Interviewer: The target is an Acb2/Tad1 hairpin domain-containing protein: MDNQHRKIKGYRELSQAEIDLMNEIKAKGAELDELITKLHASQDAITNEFGTGDAEPRRWISIGKTHLQQGLMALTRAVAKPEFF

The starting nanobody, numbered sequentially like the target, is: EVQLLESGGGEVQPGGSLRLSCAASGFTLSTSTMSWYRQAPGKQREWVSTIYASGSIQYAESVKGRFTISRDNAKNTLYLQMSSLRAEDTAVYYCAKYKSLFSPYDDDDRGYGYWGQGTLVTVKP

Structure prediction before any mutation:
Amino acid sequence: MDNQHRKIKGYRELSQAEIDLMNEIKAKGAELDELITKLHASQDAITNEFGTGDAEPRRWISIGKTHLQQGLMALTRAVAKPEFF
Amino acid sequence: EVQLLESGGGEVQPGGSLRLSCAASGFTLSTSTMSWYRQAPGKQREWVSTIYASGSIQYAESVKGRFTISRDNAKNTLYLQMSSLRAEDTAVYYCAKYKSLFSPYDDDDRGYGYWGQGTLVTVKP
Repeated sequence: MDNQHRKIKGYRELSQAEIDLMNEIKAKGAELDELITKLHASQDAITNEFGTGDAEPRRWISIGKTHLQQGLMALTRAVAKPEFF
Repeated sequence: EVQLLESGGGEVQPGGSLRLSCAASGFTLSTSTMSWYRQAPGKQREWVSTIYASGSIQYAESVKGRFTISRDNAKNTLYLQMSSLRAEDTAVYYCAKYKSLFSPYDDDDRGYGYWGQGTLVTVKP
């Protein structure tokens, strides 16, 4: 089994401008990651203090995270323009 | 594959100190948001401390001033330095990694992070 690094169909070389946009999307995603983890930590602090099992705020955080993931994936796709879907 | 392995737990006297380690693999720890949690028998899991990808640090009120979270980039290892230990600190301690917005969905991810197996800390009465 020699060289197994396979060329993946469906990608192309990006221009510098496209690379810069991809890096911007990644940077904004990292900022959103930190916000989401702070929201979780806030709920964990409330649970530490009161021991409550109120799940509704955590559910809203999960919904928000899902929508942001979908949004970031769509923005990434708009820049990378893969040759295959 | 993300893997987290805690170690350093043990028995300690009240007022004593202990350092927990969490060896990480499958990702770069220094640019990740990492947390410590603990769970005492019969109690809910309790958040202890978080170190954010930005380097910001946050502690639960019950441990502030006594515990210090840190990481060693060269060893890809997260630490929790515990001092002034009390009986209420007795618990299994877990390290956790929050899942990135860029992580793909899969059926095995029912939460918002990855967890180690835990390491037991016992503060003797």

Designer: Every structure and binding outcome here is computed rather than measured.

Interviewer: The binder's Y105, in CDR3, only grazes target Q69, Q70 and M73. Should I prioritize Y105P when choosing which binders to make?

Designer: No particular reason; predicted binding is about the same. Proline grazes only target Q69, and binder Y98 gains a hydrogen bond to target K65. The ring at 105 seems to contribute little here. The starting design remains the incumbent.

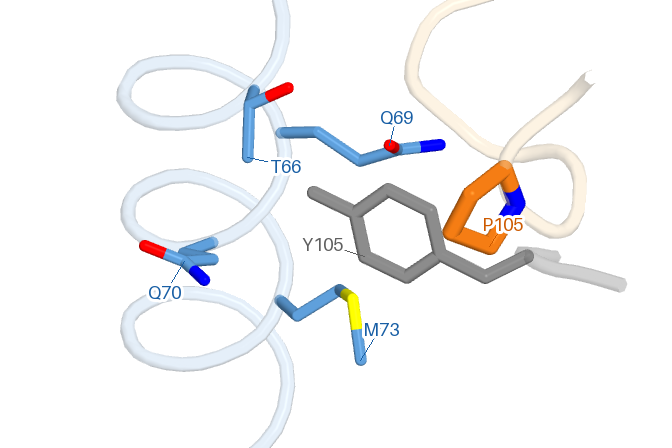
Y105P beside target T66, Q69, Q70 and M73, with the old side chain gray, the new one orange and target residues blue. Only one of the repeated predictions is pictured each time, with dashes for its possible hydrogen bonds; the text follows the consensus of the predictions, so the two can differ.

Interviewer: In the same loop, L101 nestles among target L32, D33, I36, K65, L68, Q69 and L72, its backbone hydrogen-bonding to D33 and Q69. Give a verdict on L101F with Y105R: tighter, looser, or same binding?

Designer: Looser, by prediction, with no reliable placement of the binder. Phenylalanine may be too bulky for that largely hydrophobic pocket, though the arginine could also be responsible.

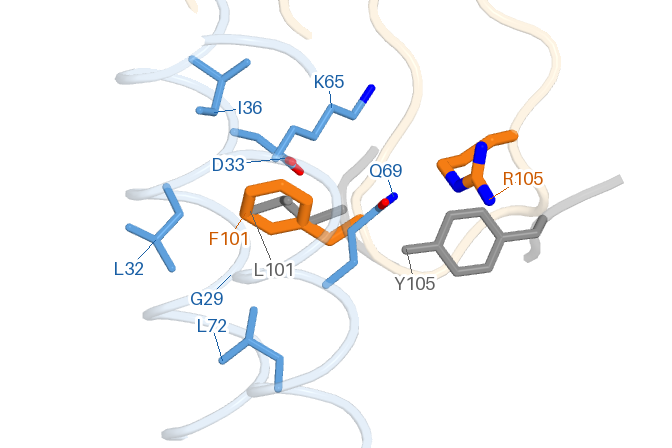
L101F and Y105R with target L32, D33, I36, K65, Q69 and L72.

Interviewer: Next door, binder S100 hydrogen-bonds to target D33. Say what S100H does to the interaction.

Designer: It loosens the predicted interaction and leaves the binding geometry uncertain. Perhaps a ring cannot fit where the small hydroxyl meets the aspartate.

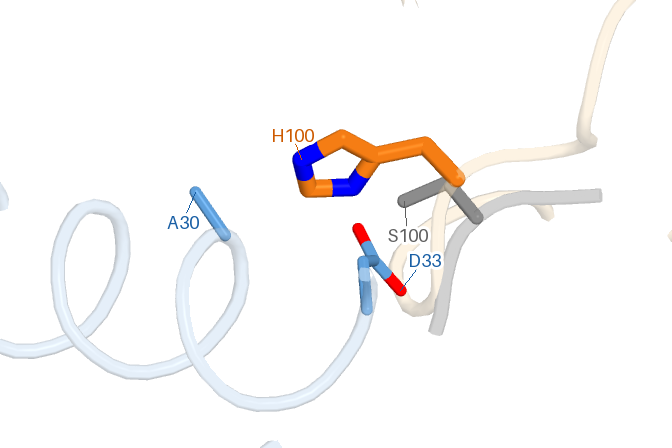
S100H with target A30 and D33.

Interviewer: S100K with L101M replaces both that serine and the pocket leucine. Should I prioritize the pair?

Designer: No, deprioritize it; predicted binding falls. Lysine could in principle pair with target D33, but no dependable structure emerges to show it. Both larger residues at 100 appear in weaker candidates, suggesting limited room, although methionine confounds this case.

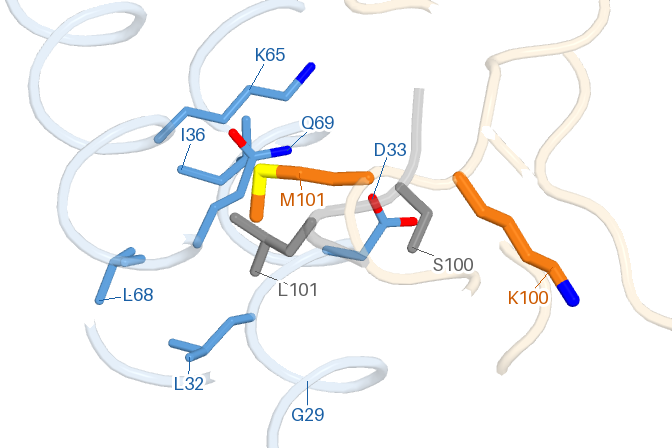
S100K and L101M with target L32, D33, I36, L68 and Q69.

Interviewer: L101I changes the pocket residue again, while Y112F alters a CDR3 tyrosine that brushes target H40 and D44. Tighter, looser, or the same?

Designer: Tighter in the prediction, so this becomes the incumbent. Isoleucine keeps both backbone hydrogen bonds and packs against target G29, D33, I36, L68, Q69 and L72. Binder F112 makes no consistent contact, and binder Y98 gains a hydrogen bond to target K65. Isoleucine's branching may suit the pocket, but neither change can claim the gain alone.

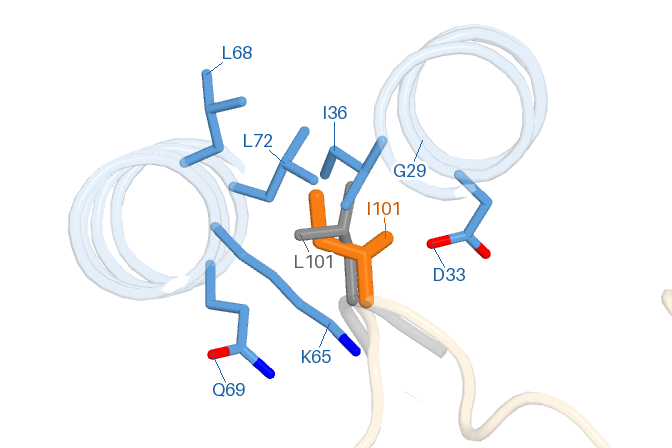
L101I with target G29, D33, I36, L68, Q69 and L72.

Interviewer: Binder F102, in CDR3, lies against target K26, G29 and L72. What does F102L do, together with the pocket reversal I101L?

Designer: It loosens the modelled interaction. L101 recovers its earlier contacts, but L102 reaches only target L72, and binder Y98 loses its hydrogen bond. New contacts from binder W47, D107 and R110, to target A41, K65 and H40 respectively, don't compensate. The broad ring may cover this helical surface better than leucine.

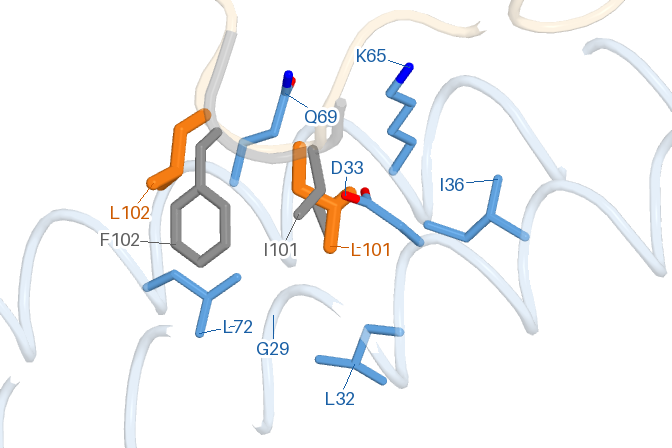
I101L and F102L with target G29, D33, I36, Q69 and L72.

Interviewer: In CDR1, T33 rests on target T37. Should I prioritize T33S?

Designer: Yes; predicted binding rises, and the change joins the incumbent. Serine still touches target T37, binder S54 gains a backbone hydrogen bond with target E34, and binder Y98 loses contacts with target D33 and K65. Removing a methyl group may let the neighboring loops settle better against the helix.

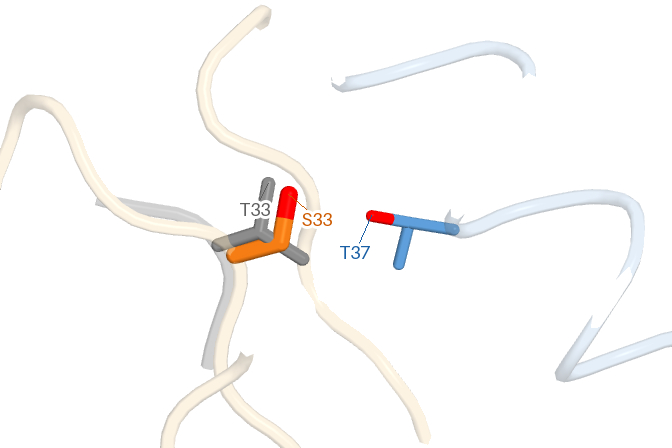
T33S with target T37.

Interviewer: Q58, in CDR2, only skims target A41. What's the verdict on Q58E?

Designer: About the same computed binding, so the incumbent stays. Glutamate skims the same alanine, probably too peripheral for its charge to matter.

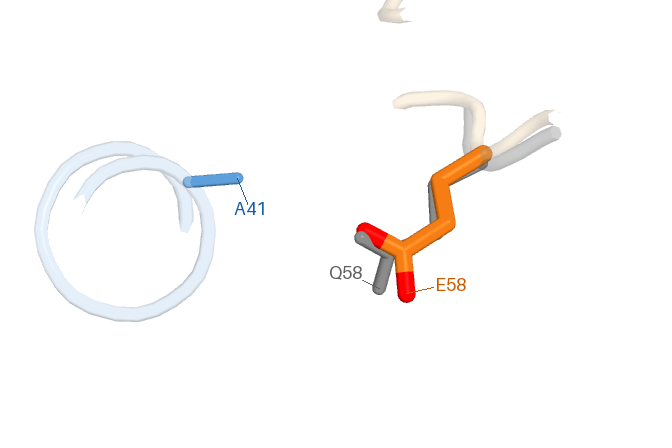
Q58E with target A41.

Interviewer: Binder S33 touches target T37, and Y52 in CDR2 lies across target E34, T37 and K38. Say what S33D with Y52D does.

Designer: It greatly loosens the predicted interaction, leaving no trustworthy arrangement. Plausibly, losing the ring removes packing while two new carboxylates are repelled by target D33 and E34.

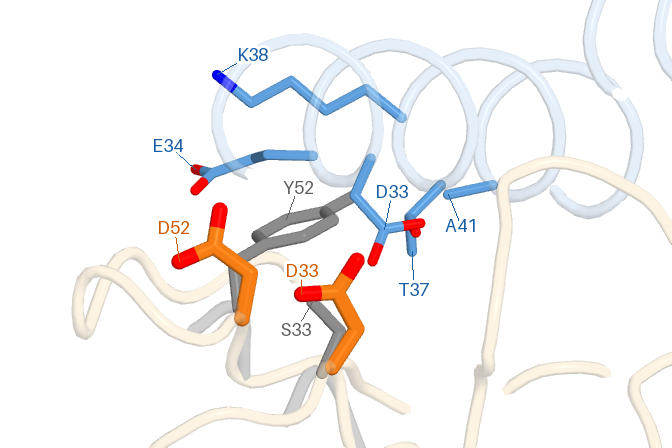
S33D and Y52D laid onto the earlier design's pose, with target D33, E34, T37 and K38.

Interviewer: I101L returns leucine to the pocket, and Y105F changes a tyrosine now grazing target S62, T66 and Q69. Is this candidate a priority?

Designer: Not particularly; predicted binding holds, and the incumbent stands. Leucine regains its packing, F105 has no stable contact, and binder F102 picks up target I25. Binder positions 101 and 103 lose their backbone hydrogen bonds to target Q69. The pocket apparently accepts either leucine or isoleucine.

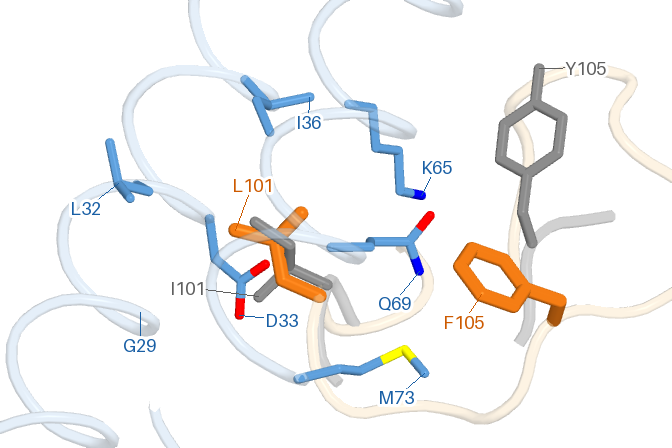
I101L and Y105F with target L32, D33, I36, Q69 and M73.

Interviewer: Binder F102 currently rests on target K26 and G29. Is F102D tighter, looser, or the same?

Designer: Looser, as modelled. Aspartate hardly reaches target K26 and Q69, and forms no salt bridge with the lysine. A short, charged group seems a poor substitute for the ring's nonpolar surface.

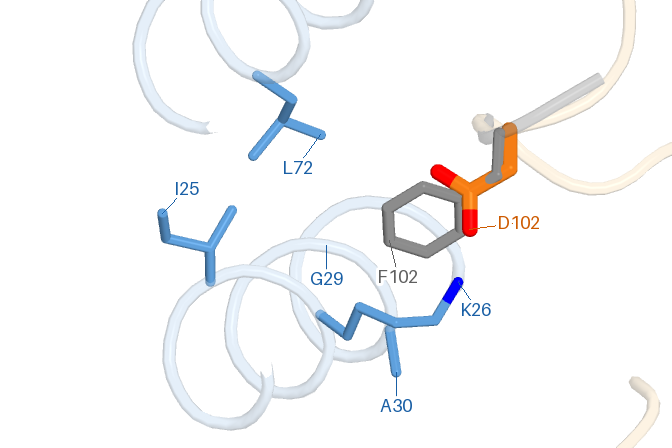
F102D with target I25, K26, G29, A30 and L72.

Interviewer: Binder Y52 covers target E34, T37 and K38, while Y98 in CDR3 meets target T37 and H40. What do Y52W and Y98H do together?

Designer: They sharply loosen the predicted interaction, and the binder's position becomes uncertain. Tryptophan may crowd the helix, or the smaller, more polar histidine may pack poorly. Simply keeping rings at both positions isn't enough.

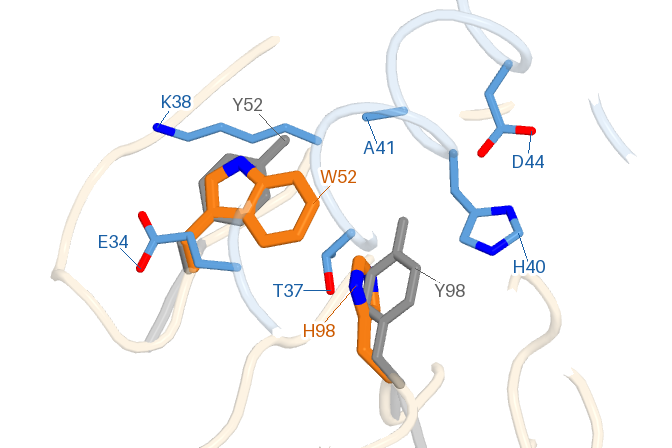
Y52W and Y98H laid onto the earlier design's pose, with target E34, T37, K38 and H40.

Interviewer: In CDR3, K99 and R110 make backbone hydrogen bonds to target K65 and H40 respectively. R110 also forms a salt bridge with target D44, close to the target's positive R58. Should I prioritize K99I with R110L?

Designer: No particular reason; expected binding is about level, so neither is kept. Both backbone bonds survive the new side chains. Losing the salt bridge may be offset by relieving repulsion from R58.

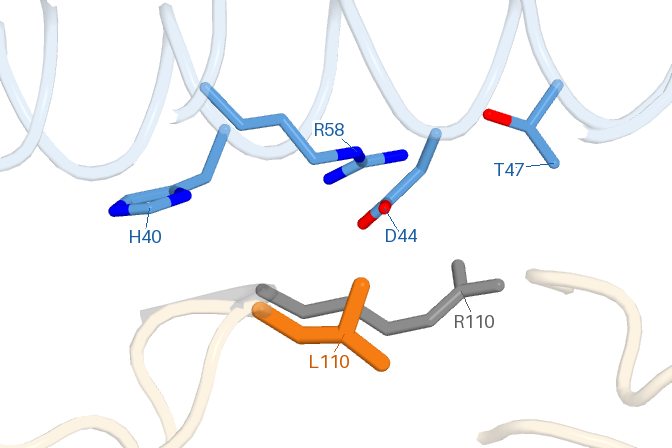
R110L with target H40, D44, T47 and R58.

Interviewer: Binder S33 and Y98 both touch target T37, and Y98 also meets target H40. Your verdict on S33T with Y98K?

Designer: Much looser by prediction, without a credible bound structure. Threonine undoes an earlier gain, and flexible, charged lysine probably cannot reproduce the tyrosine's flat packing face. Both may contribute.

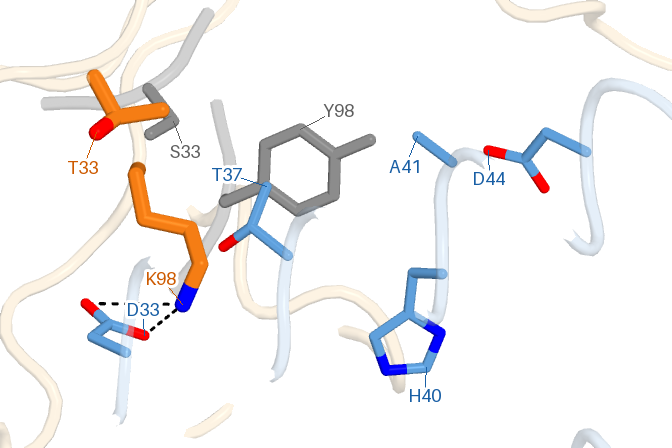
S33T and Y98K with target D33, T37, H40 and D44.

Interviewer: In CDR3, D109 brushes target R58, and its neighbor R110 engages target H40 and D44. Say what D109P with R110Y does.

Designer: Nothing notable; the predicted interaction holds, as does the incumbent. Both new residues make backbone hydrogen bonds to target H40, and the tyrosine lies against target R58. These contacts may balance the lost salt bridge.

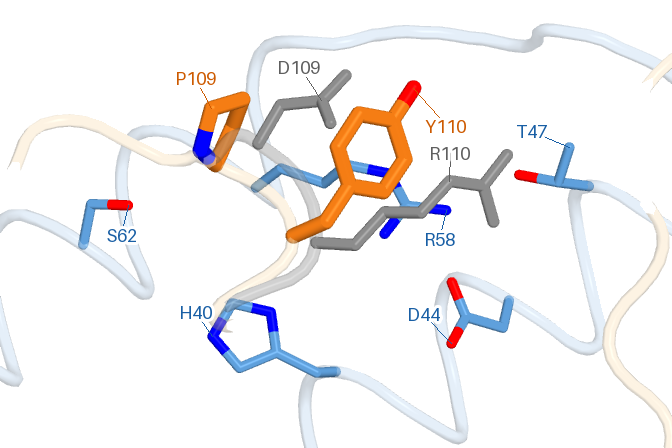
D109P and R110Y with target H40, D44 and R58.

Interviewer: Y52F removes the hydroxyl from the ring over target E34, T37 and K38, and F112Q replaces a residue with no lasting target contact. Should I prioritize them?

Designer: Yes; predicted binding rises, making this the incumbent. F52 keeps all three contacts, so the hydroxyl looks dispensable, and Q112 still has no steady partner. Binder D109 now packs against target R58, while binder S33 loses its packing on target T37. The contacts don't clearly explain the gain or which change supplies it.

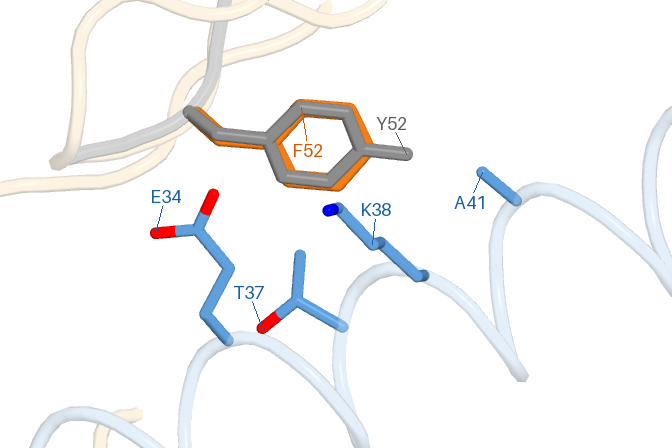
Y52F with target E34, T37, K38 and A41.

Interviewer: Binder F102 now sits over target G29 and A30. Tighter, looser, or the same for F102L alone?

Designer: Looser in the prediction. Leucine merely grazes target L72, and binder D109 loses its packing against target R58. Glycine and alanine leave a shallow patch on the helix, which a flat ring probably covers better.

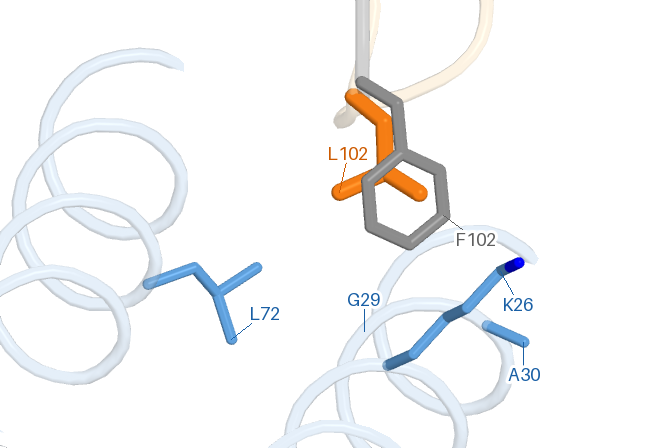
F102L with target K26, G29, A30 and L72.

Interviewer: Binder Y98 contacts target T37, and binder Y105 now leans on target T66 and Q69. What does Y98K with Y105F do?

Designer: It loosens the computed interaction severely, with no convincing placement. Suspicion falls on Y98K, since both candidates carrying it fare very poorly while Y105F appears in a neutral one, but it is never isolated.

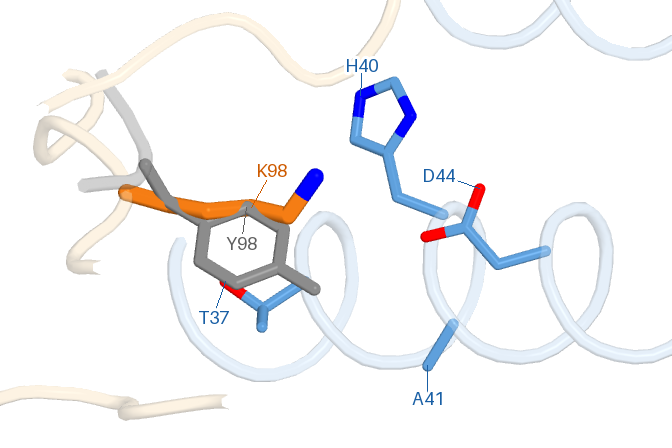
Y98K with target T37, H40, A41 and D44.

Interviewer: F102S removes the ring over target G29 and A30, and D109P replaces the aspartate against target R58. Should I prioritize this candidate?

Designer: No; predicted binding falls steeply. S102 makes a backbone hydrogen bond to target Q69 but loses the packing. P109 only skims target H40 and R58, and binder R110 loses its salt bridge to target D44. The missing ring is a likely cause, though proline may add to the damage.

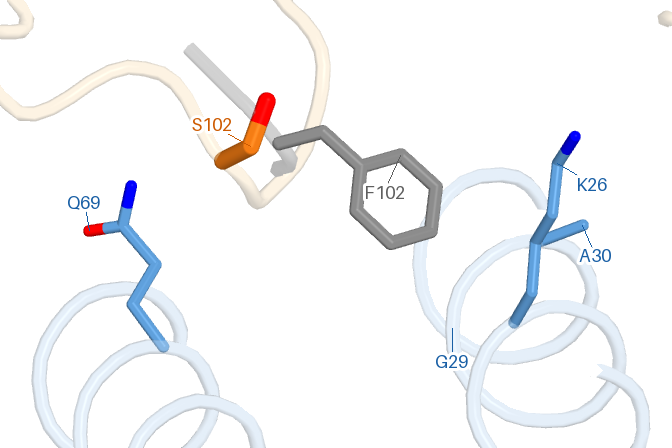
F102S with target K26, G29, A30 and Q69.

Interviewer: Which design is best overall?

Designer: The incumbent carrying T33S, Y52F, L101I and Y112Q relative to the start. Its predicted binding is far better, with moderate confidence in the modelled interface. Its sequence is: EVQLLESGGGEVQPGGSLRLSCAASGFTLSTSSMSWYRQAPGKQREWVSTIFASGSIQYAESVKGRFTISRDNAKNTLYLQMSSLRAEDTAVYYCAKYKSIFSPYDDDDRGQGYWGQGTLVTVKP

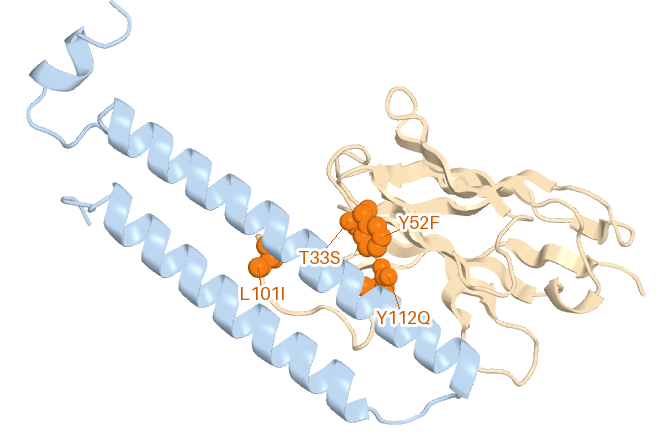
The whole final complex, with the target pale blue, the binder pale orange and side chains that differ from the start as orange spheres.

Interviewer: So what does this target want from a binder?

Designer: The predictions favor nonpolar side chains fitted closely to its helices. Binder position 101 suits isoleucine or leucine, tucked against target I36, L68 and L72. Position 102 favors phenylalanine over target G29 and A30, the clearest preference because single changes isolate it. Around target T37, the favored binder residues are a small serine at 33, phenylalanine or tyrosine at 52 and, on evidence from paired changes, tyrosine at 98.

Backbone hydrogen bonds from CDR3 to target D33, H40, K65 and Q69 support that packing. The binder's framework Y37 and W47 meet the helix around target D44, though no change probes them. Binder positions 58, 99, 105 and 110 look more tolerant.

The predictions argue against removing the ring at 102 or enlarging the serine at 100. With less certainty about the individual changes, they also disfavor phenylalanine or methionine at 101, lysine or histidine at 98, tryptophan at 52, and aspartates at 33 and 52 beside the target's acidic patch.